The starting design was a helical minibinder of 77 residues that laid its second and third helices against a cysteine dioxygenase family protein from Flexivirga. Every structure and outcome here came from a computer model's assessment of the interface, not from measurement.

Target sequence: MTTITARLSPIVGPRDLDAITQLHTAAASHFAYDASRLERQWTVLSGDDDHVQVWAIAWPPGSSTGWHDHGTADGAFRVVQGTLREHVWIGYDAASDLPVGRGRHFTDSHVHDVRNETSQWAVSVHAYHPVLQSMTRYEVRDGQLVISGRDEEGSAW

Starting binder sequence: MEEEERERVIKEIERVSKEYLELARKEGNEEALKEGRQLRELFQDAVDGNAPLWYLRFLLKIARQFLKEFKEEIRRR

Modelled complex:
């Protein structure tokens, strides 16, 4: 009897996206953001049609995403300059610092708020699969997440 | 056919990543060597996992960009 080692239909998941962010740290470190503009800035580093998108994001001191999800997309991000603090909603706000070299990867169920709570600019690389189509925004009211809005493709993230 | 295109893409990734690593080795650039090895590992995992053709094409695009940017960096020095 011949042993057959056929893999199930493979998917590109959070761990693959984490690896993709590692491959783009050098490109992200060359992002020439405008430090005189005190707002988040980003640039596309690479991608493939609707399958995958990789961005660099520059974060002025005090900036944040607000609480949000990623629609149907899995994601990963990794810090290449400064320190970001990731707040994850797990029934309450659980936060951790991400210095240079540290990253996160997650499935589409992930709700977080990524913040630059330092006095220095930060830069991160982000990868998503499939490309972002929409996201839901949230606010915390009386210890609970409540929907506060929704962004569609083409909106500023 | 997709199998023939898949083989062409795999062969091209191997060629480009080998060129990148040889160039990084010649330049003595430890960071580029690390990045090239990471790319090769991801590529091998993708091939072993029978990853879809679009992902292999995406890895080839990354490999080509690595090589292009490294060559440009060397030229500026």
């Amino acid at each position: 009897m011949t042993t057959i080692t056929a893999r199930l239909s493979p998917i590109v998941g959070p761990r693959d996206l984490d690896a993709i962010t590692q491959l783009h740290t050098a490109a992200a470190s060359h992002f020439a953001y405008d430090a005189s503009r005190l707002e988040r800035q980003w640039t596309v580093l690479s991608g493939d049609d609707d399958h995958v998108q990789v961005w660099a994001i520059a974060w002025p001191p005090g900036s944040s995403t607000g609480w949000h999800d990623h629609g149907t997309a899995d994601g990963a991000f990794r810090v290449v300059q400064g320190t970001l603090r990731e707040h994850v909603w797990i029934g309450y706000d659980a936060a951790s610092d991400l210095p240079v070299g540290r990253g996160r990867h997650f499935t589409d169920s992930h709700v977080h708020d990524v913040r630059n709570e330092t006095s220095q600019w930060a830069v991160s690389v982000h990868a998503y699969h499939p490309v972002l189509q929409s996201m839901t925004r949230y606010e915390v009211r009386d210890g609970q997440l409540v929907i506060s809005g929704r962004d569609e493709e083409g909106s500023a993230w | 056919m997709e199998e023939e295109e898949r083989e062409r893409v795999i062969k091209e990734i191997e060629r480009v990543s080998k060129e990148y690593l040889e160039l990084a080795r010649k330049e003595g650039n430890e960071e580029a060597l690390k990045e090239g090895r990471q790319l090769r590992e991801l590529f091998q995992d993708a091939v072993d996992g029978n990853a879809p053709l679009w992902y292999l094409r995406f890895l080839l695009k990354i490999a080509r960009q690595f090589l292009k940017e490294f060559k440009e960096e060397i030229r500026r020095r």

From helix 2, the binder's Leu39 and Leu42 rested on Leu23 and Ala19 of a target helix. From helix 3, Trp54 sat among the target's Val12, His51, Val52 and His129, while Tyr55 and Phe58 met its Ile20. Farther along, the binder's Lys61 hydrogen-bonded to the backbone of target Gly47, and its Ile62 and Phe66 leaned on target Leu23.

Trial 1 combined p.Asp48Glu and p.Tyr55Glu. The binder's Asp48 had no lasting contact with the target, whereas Tyr55 covered target Val12 and Ile20. The variant was predicted to bind far more weakly, and it could not be placed reliably. Putting a carboxylate against two hydrocarbon side chains was the likelier problem, though the swaps were not tested separately.

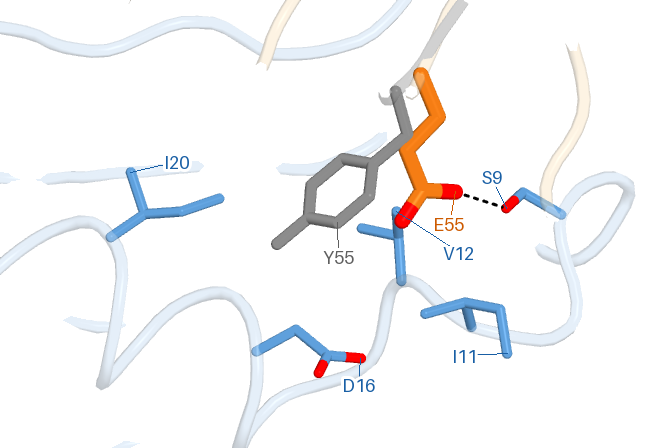
The p.Tyr55Glu swap, with the old side chain in gray, the new one in orange, and target Ser9, Ile11, Val12, Asp16 and Ile20 in blue. Throughout, dashed lines are the polar contacts of just the one model drawn; the text goes by what most predictions agree on, which may be fewer bonds.

Trial 2 applied p.Gln38Thr and p.Gln65Met to the starting design. Gln38 only grazed target Gln22 and Leu23, and Gln65 had no regular partner. The pair was computed to be favorable, and this design became the current lead. Thr38 settled against target Leu23, while Met65 showed no persistent contact. Threonine's methyl group may have suited that leucine better than a long polar side chain, but either swap could have contributed.

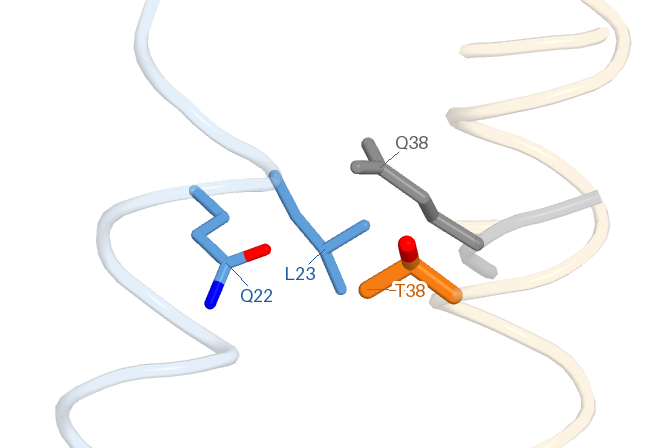
The p.Gln38Thr swap beside target Gln22 and Leu23.

In trial 3, p.Glu35Asp shortened a residue that brushed target Leu23, Thr25 and Ala26, and p.Tyr55Trp enlarged the ring lying on target Val12 and Ile20. Predicted binding tightened, and both swaps were carried forward. Asp35 now pressed on target Leu23, and Trp55 reached target Asp16 while keeping the tyrosine's partners. A closer fit at either site could have accounted for the gain.

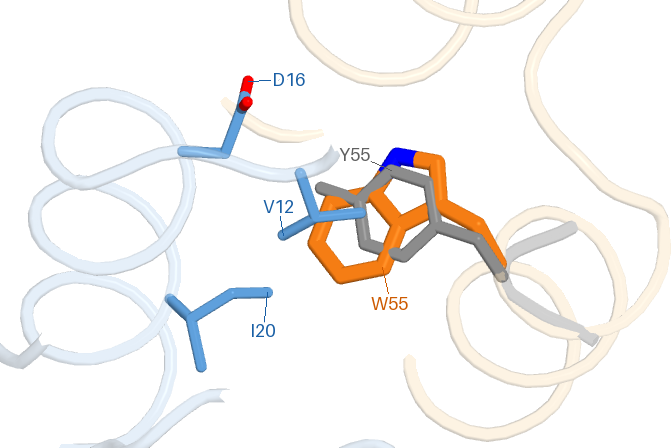
The p.Tyr55Trp swap with target Val12, Asp16 and Ile20.

Trial 4 paired p.Ala51Leu, in a binder loop just within reach of target Pro10, with p.Trp54Leu, which replaced the indole set among target Val12, His51, Val52 and His129. This was computed to be strongly unfavorable. Leu51 engaged target Arg7, Pro10 and Ile11, and the binder's Trp55 picked up target Val52, but Leu54 kept only His51. The added contacts apparently could not make up for the broad, flat surface of the indole.

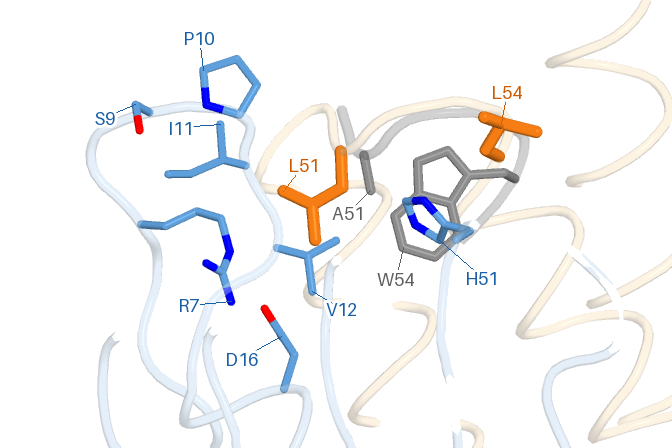
The p.Trp54Leu and p.Ala51Leu swaps among target Arg7, Ser9, Pro10, Ile11, Val12, Asp16 and His51.

Trial 5 brought back tyrosine with p.Trp55Tyr and added p.Phe66Leu. Trp55 had spanned target Val12, Asp16 and Ile20, and Phe66 had lain on target Leu23. The result was predicted to bind more tightly and took over as the current lead. Tyr55 touched only Val12, and Leu66 stayed on Leu23. Elsewhere, the binder's Asp35 gained a hydrogen bond to target Gln22, Thr38 reached target Ala19, and Trp54 met target Asp48. Smaller side chains may have let both helices seat better.

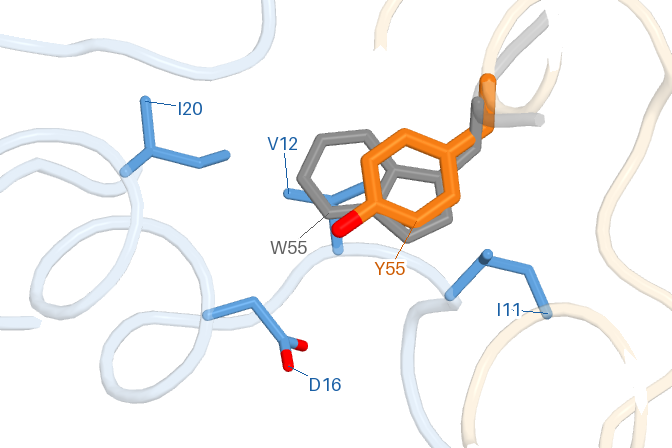
The p.Trp55Tyr swap near target Ile11, Val12, Asp16 and Ile20.

Trial 6 introduced p.Trp54Gln and p.Phe58Thr, a turn apart on helix 3. Trp54 had occupied the site around target His51, and Phe58 had bridged target Ile20, Gly47 and Val52. Modelled binding was much weaker, and no dependable arrangement of the complex emerged. Exchanging both rings for smaller polar groups probably removed much of the nonpolar surface that located the binder.

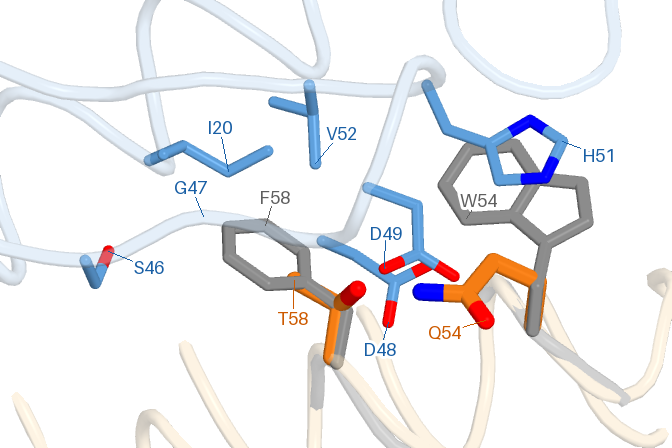
The p.Trp54Gln and p.Phe58Thr swaps, overlaid on the earlier design's pose, with target Ile20, Ser46, Gly47, Asp48, Asp49, His51 and Val52.

On helix 2, trial 7 made p.Leu39Ile and p.Leu42Gly. Leu39 had touched target Leu23, and Leu42 target Asp16 and Ala19. The computed effect was very unfavorable. The binder shifted, leaving Gly42 only skimming target Arg7 and Leu8. Its Ile39 and Asp35 found target Ile4 and its Glu41 formed a salt bridge with target Arg7, but Asp35 let go of target Gln22 and Leu23. Glycine offers no side chain and tends to destabilize helices, which made it the more plausible cause.

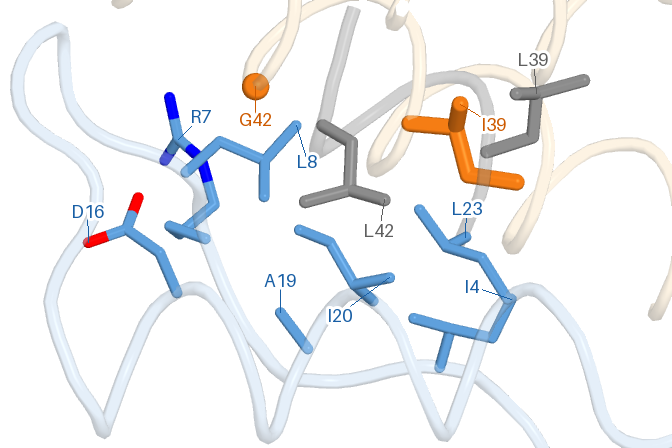
The p.Leu42Gly and p.Leu39Ile swaps with target Ile4, Arg7, Leu8, Asp16, Ala19, Ile20 and Leu23.

Trial 8 joined p.Phe58Arg, at the ring over target Ile20, Gly47 and Val52, to p.Ile62Phe, at a residue on target Leu23 and His24. The design was predicted to bind far more weakly than the current lead. Arg58 did hydrogen-bond to target Ser46 and the Val52 backbone and pair with target Asp48, and Phe62 lay on target Ile20 and His24. However, the binder's Trp54 lost target Val12 and Asp48, and its Lys61 lost the bond to target Gly47. The new polar bonds probably did not repay the cost of desolvating a charge and disturbing these neighbors.

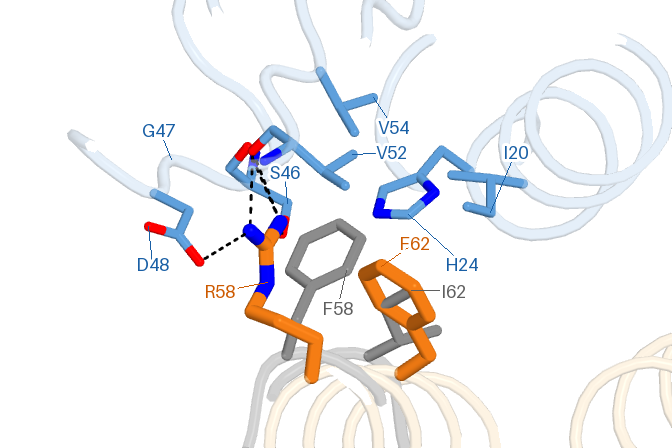
The p.Phe58Arg and p.Ile62Phe swaps with target Ile20, His24, Ser46, Gly47, Asp48, Val52 and Val54.

The swaps in trial 9, p.Asp35Asn and p.Thr38Ile, altered residues that both hydrogen-bonded to target Gln22 and touched target Leu23. Predicted binding hardly moved, so the current lead stood. Asn35 preserved the aspartate's contacts, and Ile38 fitted against target Ala19, Gln22 and Leu23 without the hydrogen bond. Neither the charge at binder position 35 nor the hydroxyl at 38 seemed essential.

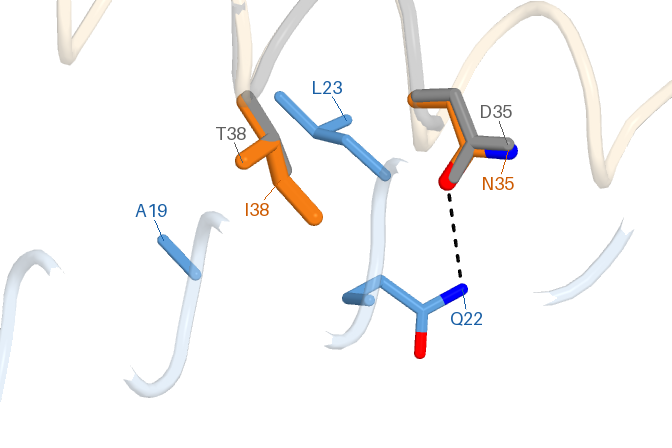
The p.Thr38Ile and p.Asp35Asn swaps facing target Ala19, Gln22 and Leu23.

Trial 10 tested p.Trp54His and p.Phe58Leu, at the rings that shared target Val52 and reached target Val12 and Ile20, respectively. The combination was computed to be unfavorable. His54 hydrogen-bonded to target Asp48 and His51 but gave up Val12, Val52 and His129, and Leu58 fell short of Ile20. The binder's Lys61 also lost a salt bridge to target Asp48. The smaller residues seemed to fill this region only in part.

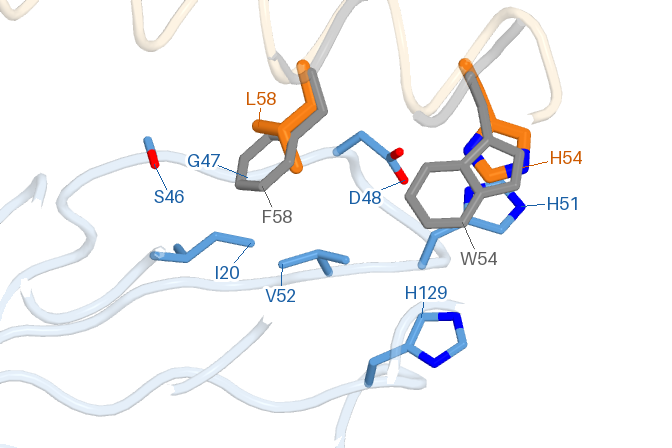
The p.Phe58Leu and p.Trp54His swaps with target Ile20, Ser46, Gly47, Asp48, His51, Val52 and His129.

In trial 11, p.Leu39Ala trimmed a side chain on target Leu23, and p.Phe58Tyr added a hydroxyl to the ring on target Ile20, Gly47 and Val52. The variant was expected to bind about as well as the current lead and was not adopted. Ala39 still reached Leu23, while Tyr58 traded Ile20 for contact with target Asp48 and a hydrogen bond to target Ser46. Keeping an aromatic ring probably made that exchange tolerable.

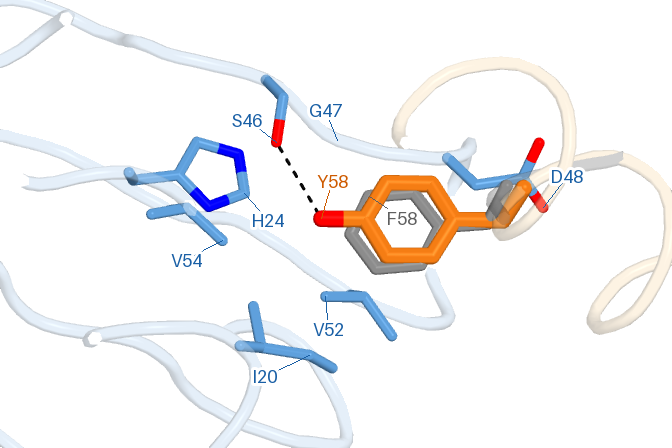
The p.Phe58Tyr swap among target Ile20, His24, Ser46, Gly47, Asp48, Val52 and Val54.

Trial 12 made p.Leu66Met, beside target Leu23, and p.Arg76Leu, at a residue in glancing contact with target His30. The computed effect was neutral, and neither was kept. Met66 held on to Leu23, Leu76 found no stable partner, and the binder's Ile62 gained target Ile20. Flexible, nonpolar methionine appeared to be a fair substitute for leucine.

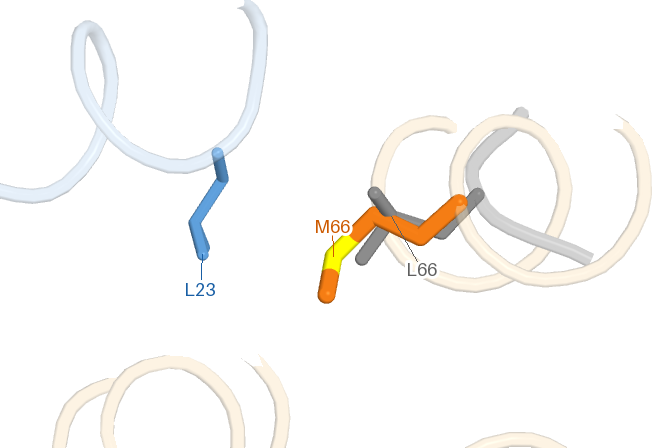
The p.Leu66Met swap next to target Leu23.

Trial 13 coupled p.Leu39Tyr, also on target Leu23, with p.Asp48Ala, at a binder position that lacked a regular partner. Predicted affinity stayed about level, leaving the current lead in place. Tyr39 lay against Leu23, and Ala48 remained unengaged. Since both alanine and tyrosine had been accommodated, binder position 39 probably had room to spare.

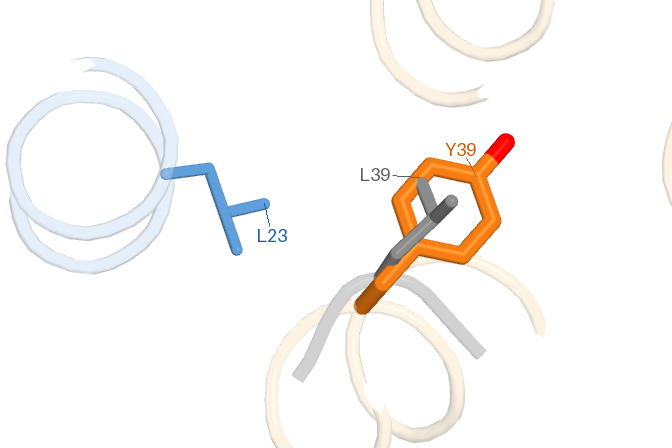
The p.Leu39Tyr swap next to target Leu23.

With p.Tyr55His and p.Leu66Phe, trial 14 changed residues resting on target Val12 and Leu23, respectively. Much weaker binding was predicted. Both new residues kept those partners, yet the binder's Asp35 lost target Gln22 and Leu23, and its Thr38 lost target Ala19. This partly reversed trial 5, suggesting that phenylalanine at 66 hindered the seating of helix 2, although the more polar histidine may also have been costly.

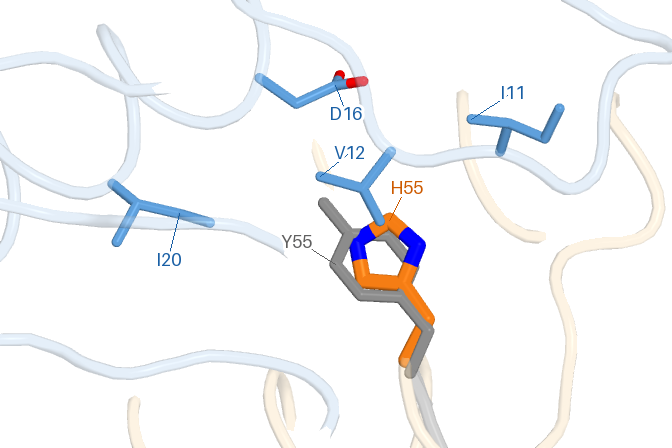
The p.Tyr55His swap with target Ile11, Val12, Asp16 and Ile20.

Trial 15 carried p.Asp48His and p.Arg76Tyr. The binder's Asp48 had made no sustained contact, and Arg76 had just brushed target His30. Computed binding was essentially unchanged, and the swaps were dropped. Neither ring engaged the target consistently, as might be expected at the margins of an interface.

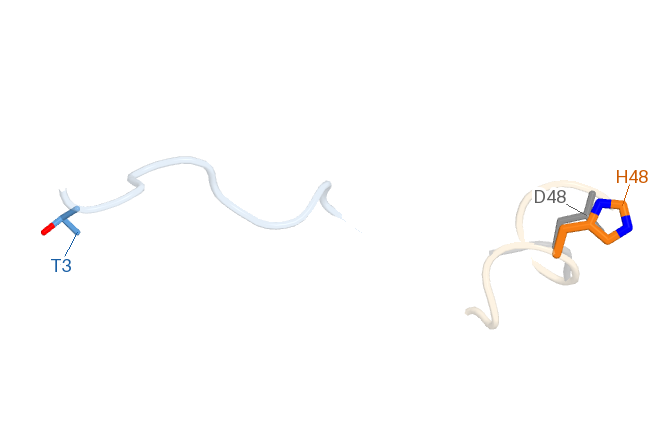
The binder's p.Asp48His swap with target Thr3.

In trial 16, p.Trp54Thr replaced the indole among target Val12, Asp48, His51, Val52 and His129, and p.Leu66Ile altered a contact with target Leu23. This design was predicted to bind far more weakly. Thr54 scarcely reached Asp48 and His51, and the binder's Lys61 lost its bond to the backbone of target Gly47, while Ile66 stayed on Leu23. The vacated indole site was the likely cause, in keeping with the other replacements of Trp54.

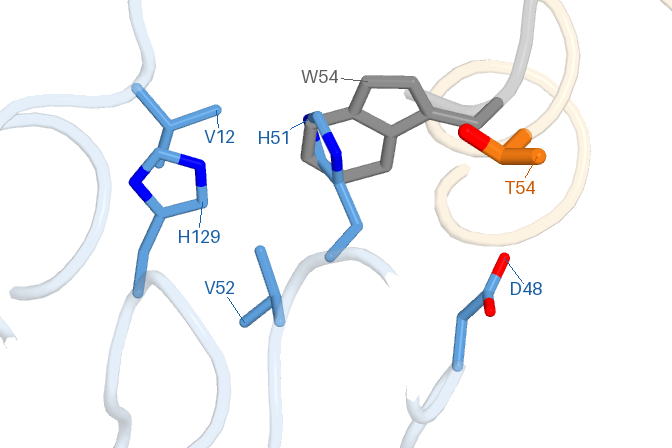
The p.Trp54Thr swap with target Val12, Asp48, His51, Val52 and His129.

Trial 17 consisted of p.Thr38Tyr and p.Arg76Ser. Thr38 had nestled among target Ala19, Gln22 and Leu23, hydrogen-bonding to Gln22, and Arg76 had lightly touched target His30. The pair was computed to be unfavorable. Tyr38 retained only packing against Gln22, Ser76 had no lasting contact, and the salt bridge from binder Lys61 to target Asp48 disappeared. Because position 76 had tolerated other swaps, an oversized ring at 38 was the better explanation.

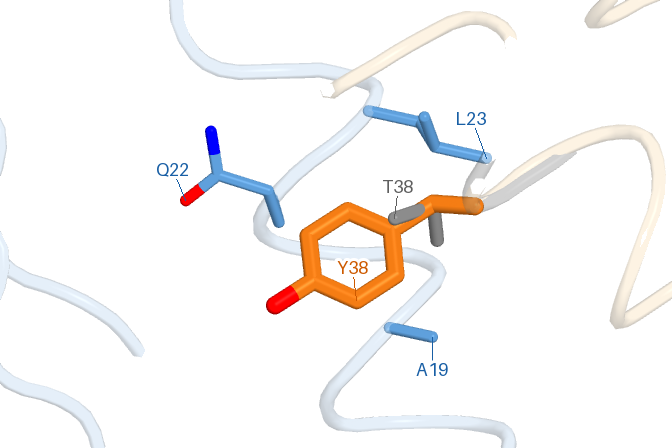
The p.Thr38Tyr swap against target Ala19, Gln22 and Leu23.

Trial 18 repeated p.Thr38Tyr, at the same site by target Ala19, Gln22 and Leu23, alongside p.Met65Tyr, whose methionine lay on target His24 in the current lead. Predicted binding weakened sharply. Tyr38 touched Gln22 and Leu23, and Tyr65 moved to target Ala27. The binder's Leu66 came off Leu23, and its Lys61 again lost the salt bridge. Two bulky rings may have crowded the binder's fit along the target helix.

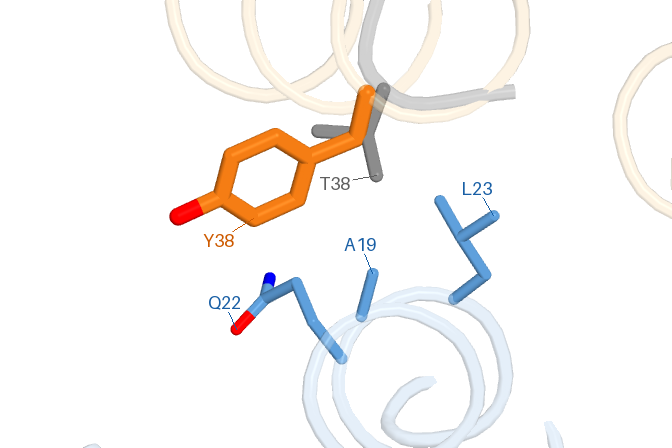
The p.Thr38Tyr swap in this variant, with target Ala19, Gln22 and Leu23.

The best design overall was the one from trial 5. It differed from the start by p.Glu35Asp, p.Gln38Thr, p.Gln65Met and p.Phe66Leu, and it was predicted to bind far more tightly, with a confidently modelled interface.

Final binder sequence: MEEEERERVIKEIERVSKEYLELARKEGNEEALKDGRTLRELFQDAVDGNAPLWYLRFLLKIARMLLKEFKEEIRRR

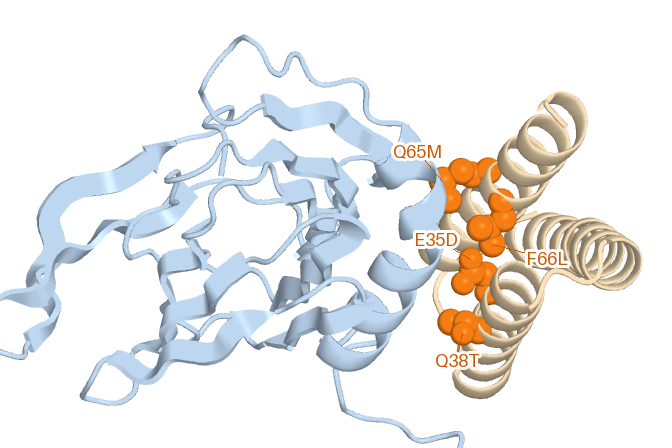
The whole final complex, with the target in pale blue, the binder in pale orange, and the side chains that differ from the start as orange spheres.

The predictions favored a binder anchored by aromatic rings on helix 3: tryptophan at 54, in the site lined by target Val12, Asp48, His51, Val52 and His129, and phenylalanine or tyrosine at 58, over target Gly47 and Val52. Tyrosine or tryptophan at binder position 55 covered target Val12, and lysine at 61 supplied polar links to target Gly47 and Asp48.

Along the target helix from Asp16 to His24, the predictions mostly favored modest side chains on the binder: aspartate or asparagine at 35, threonine or isoleucine at 38, leucine at 42, isoleucine at 62, methionine at 65, and leucine or methionine at 66. Binder positions 39, 48 and 76 appeared permissive.

Because swaps always came in pairs, each preference remained an inference. With that caution, the predictions argued against shrinking binder residue 54, putting a charge at 55 or 58, using glycine at 42, or placing tyrosine at 38. They also cast doubt on histidine at 55 and on rings at 62, 65 and 66. New hydrogen bonds and salt bridges did not rescue predicted binding when the central nonpolar packing was lost.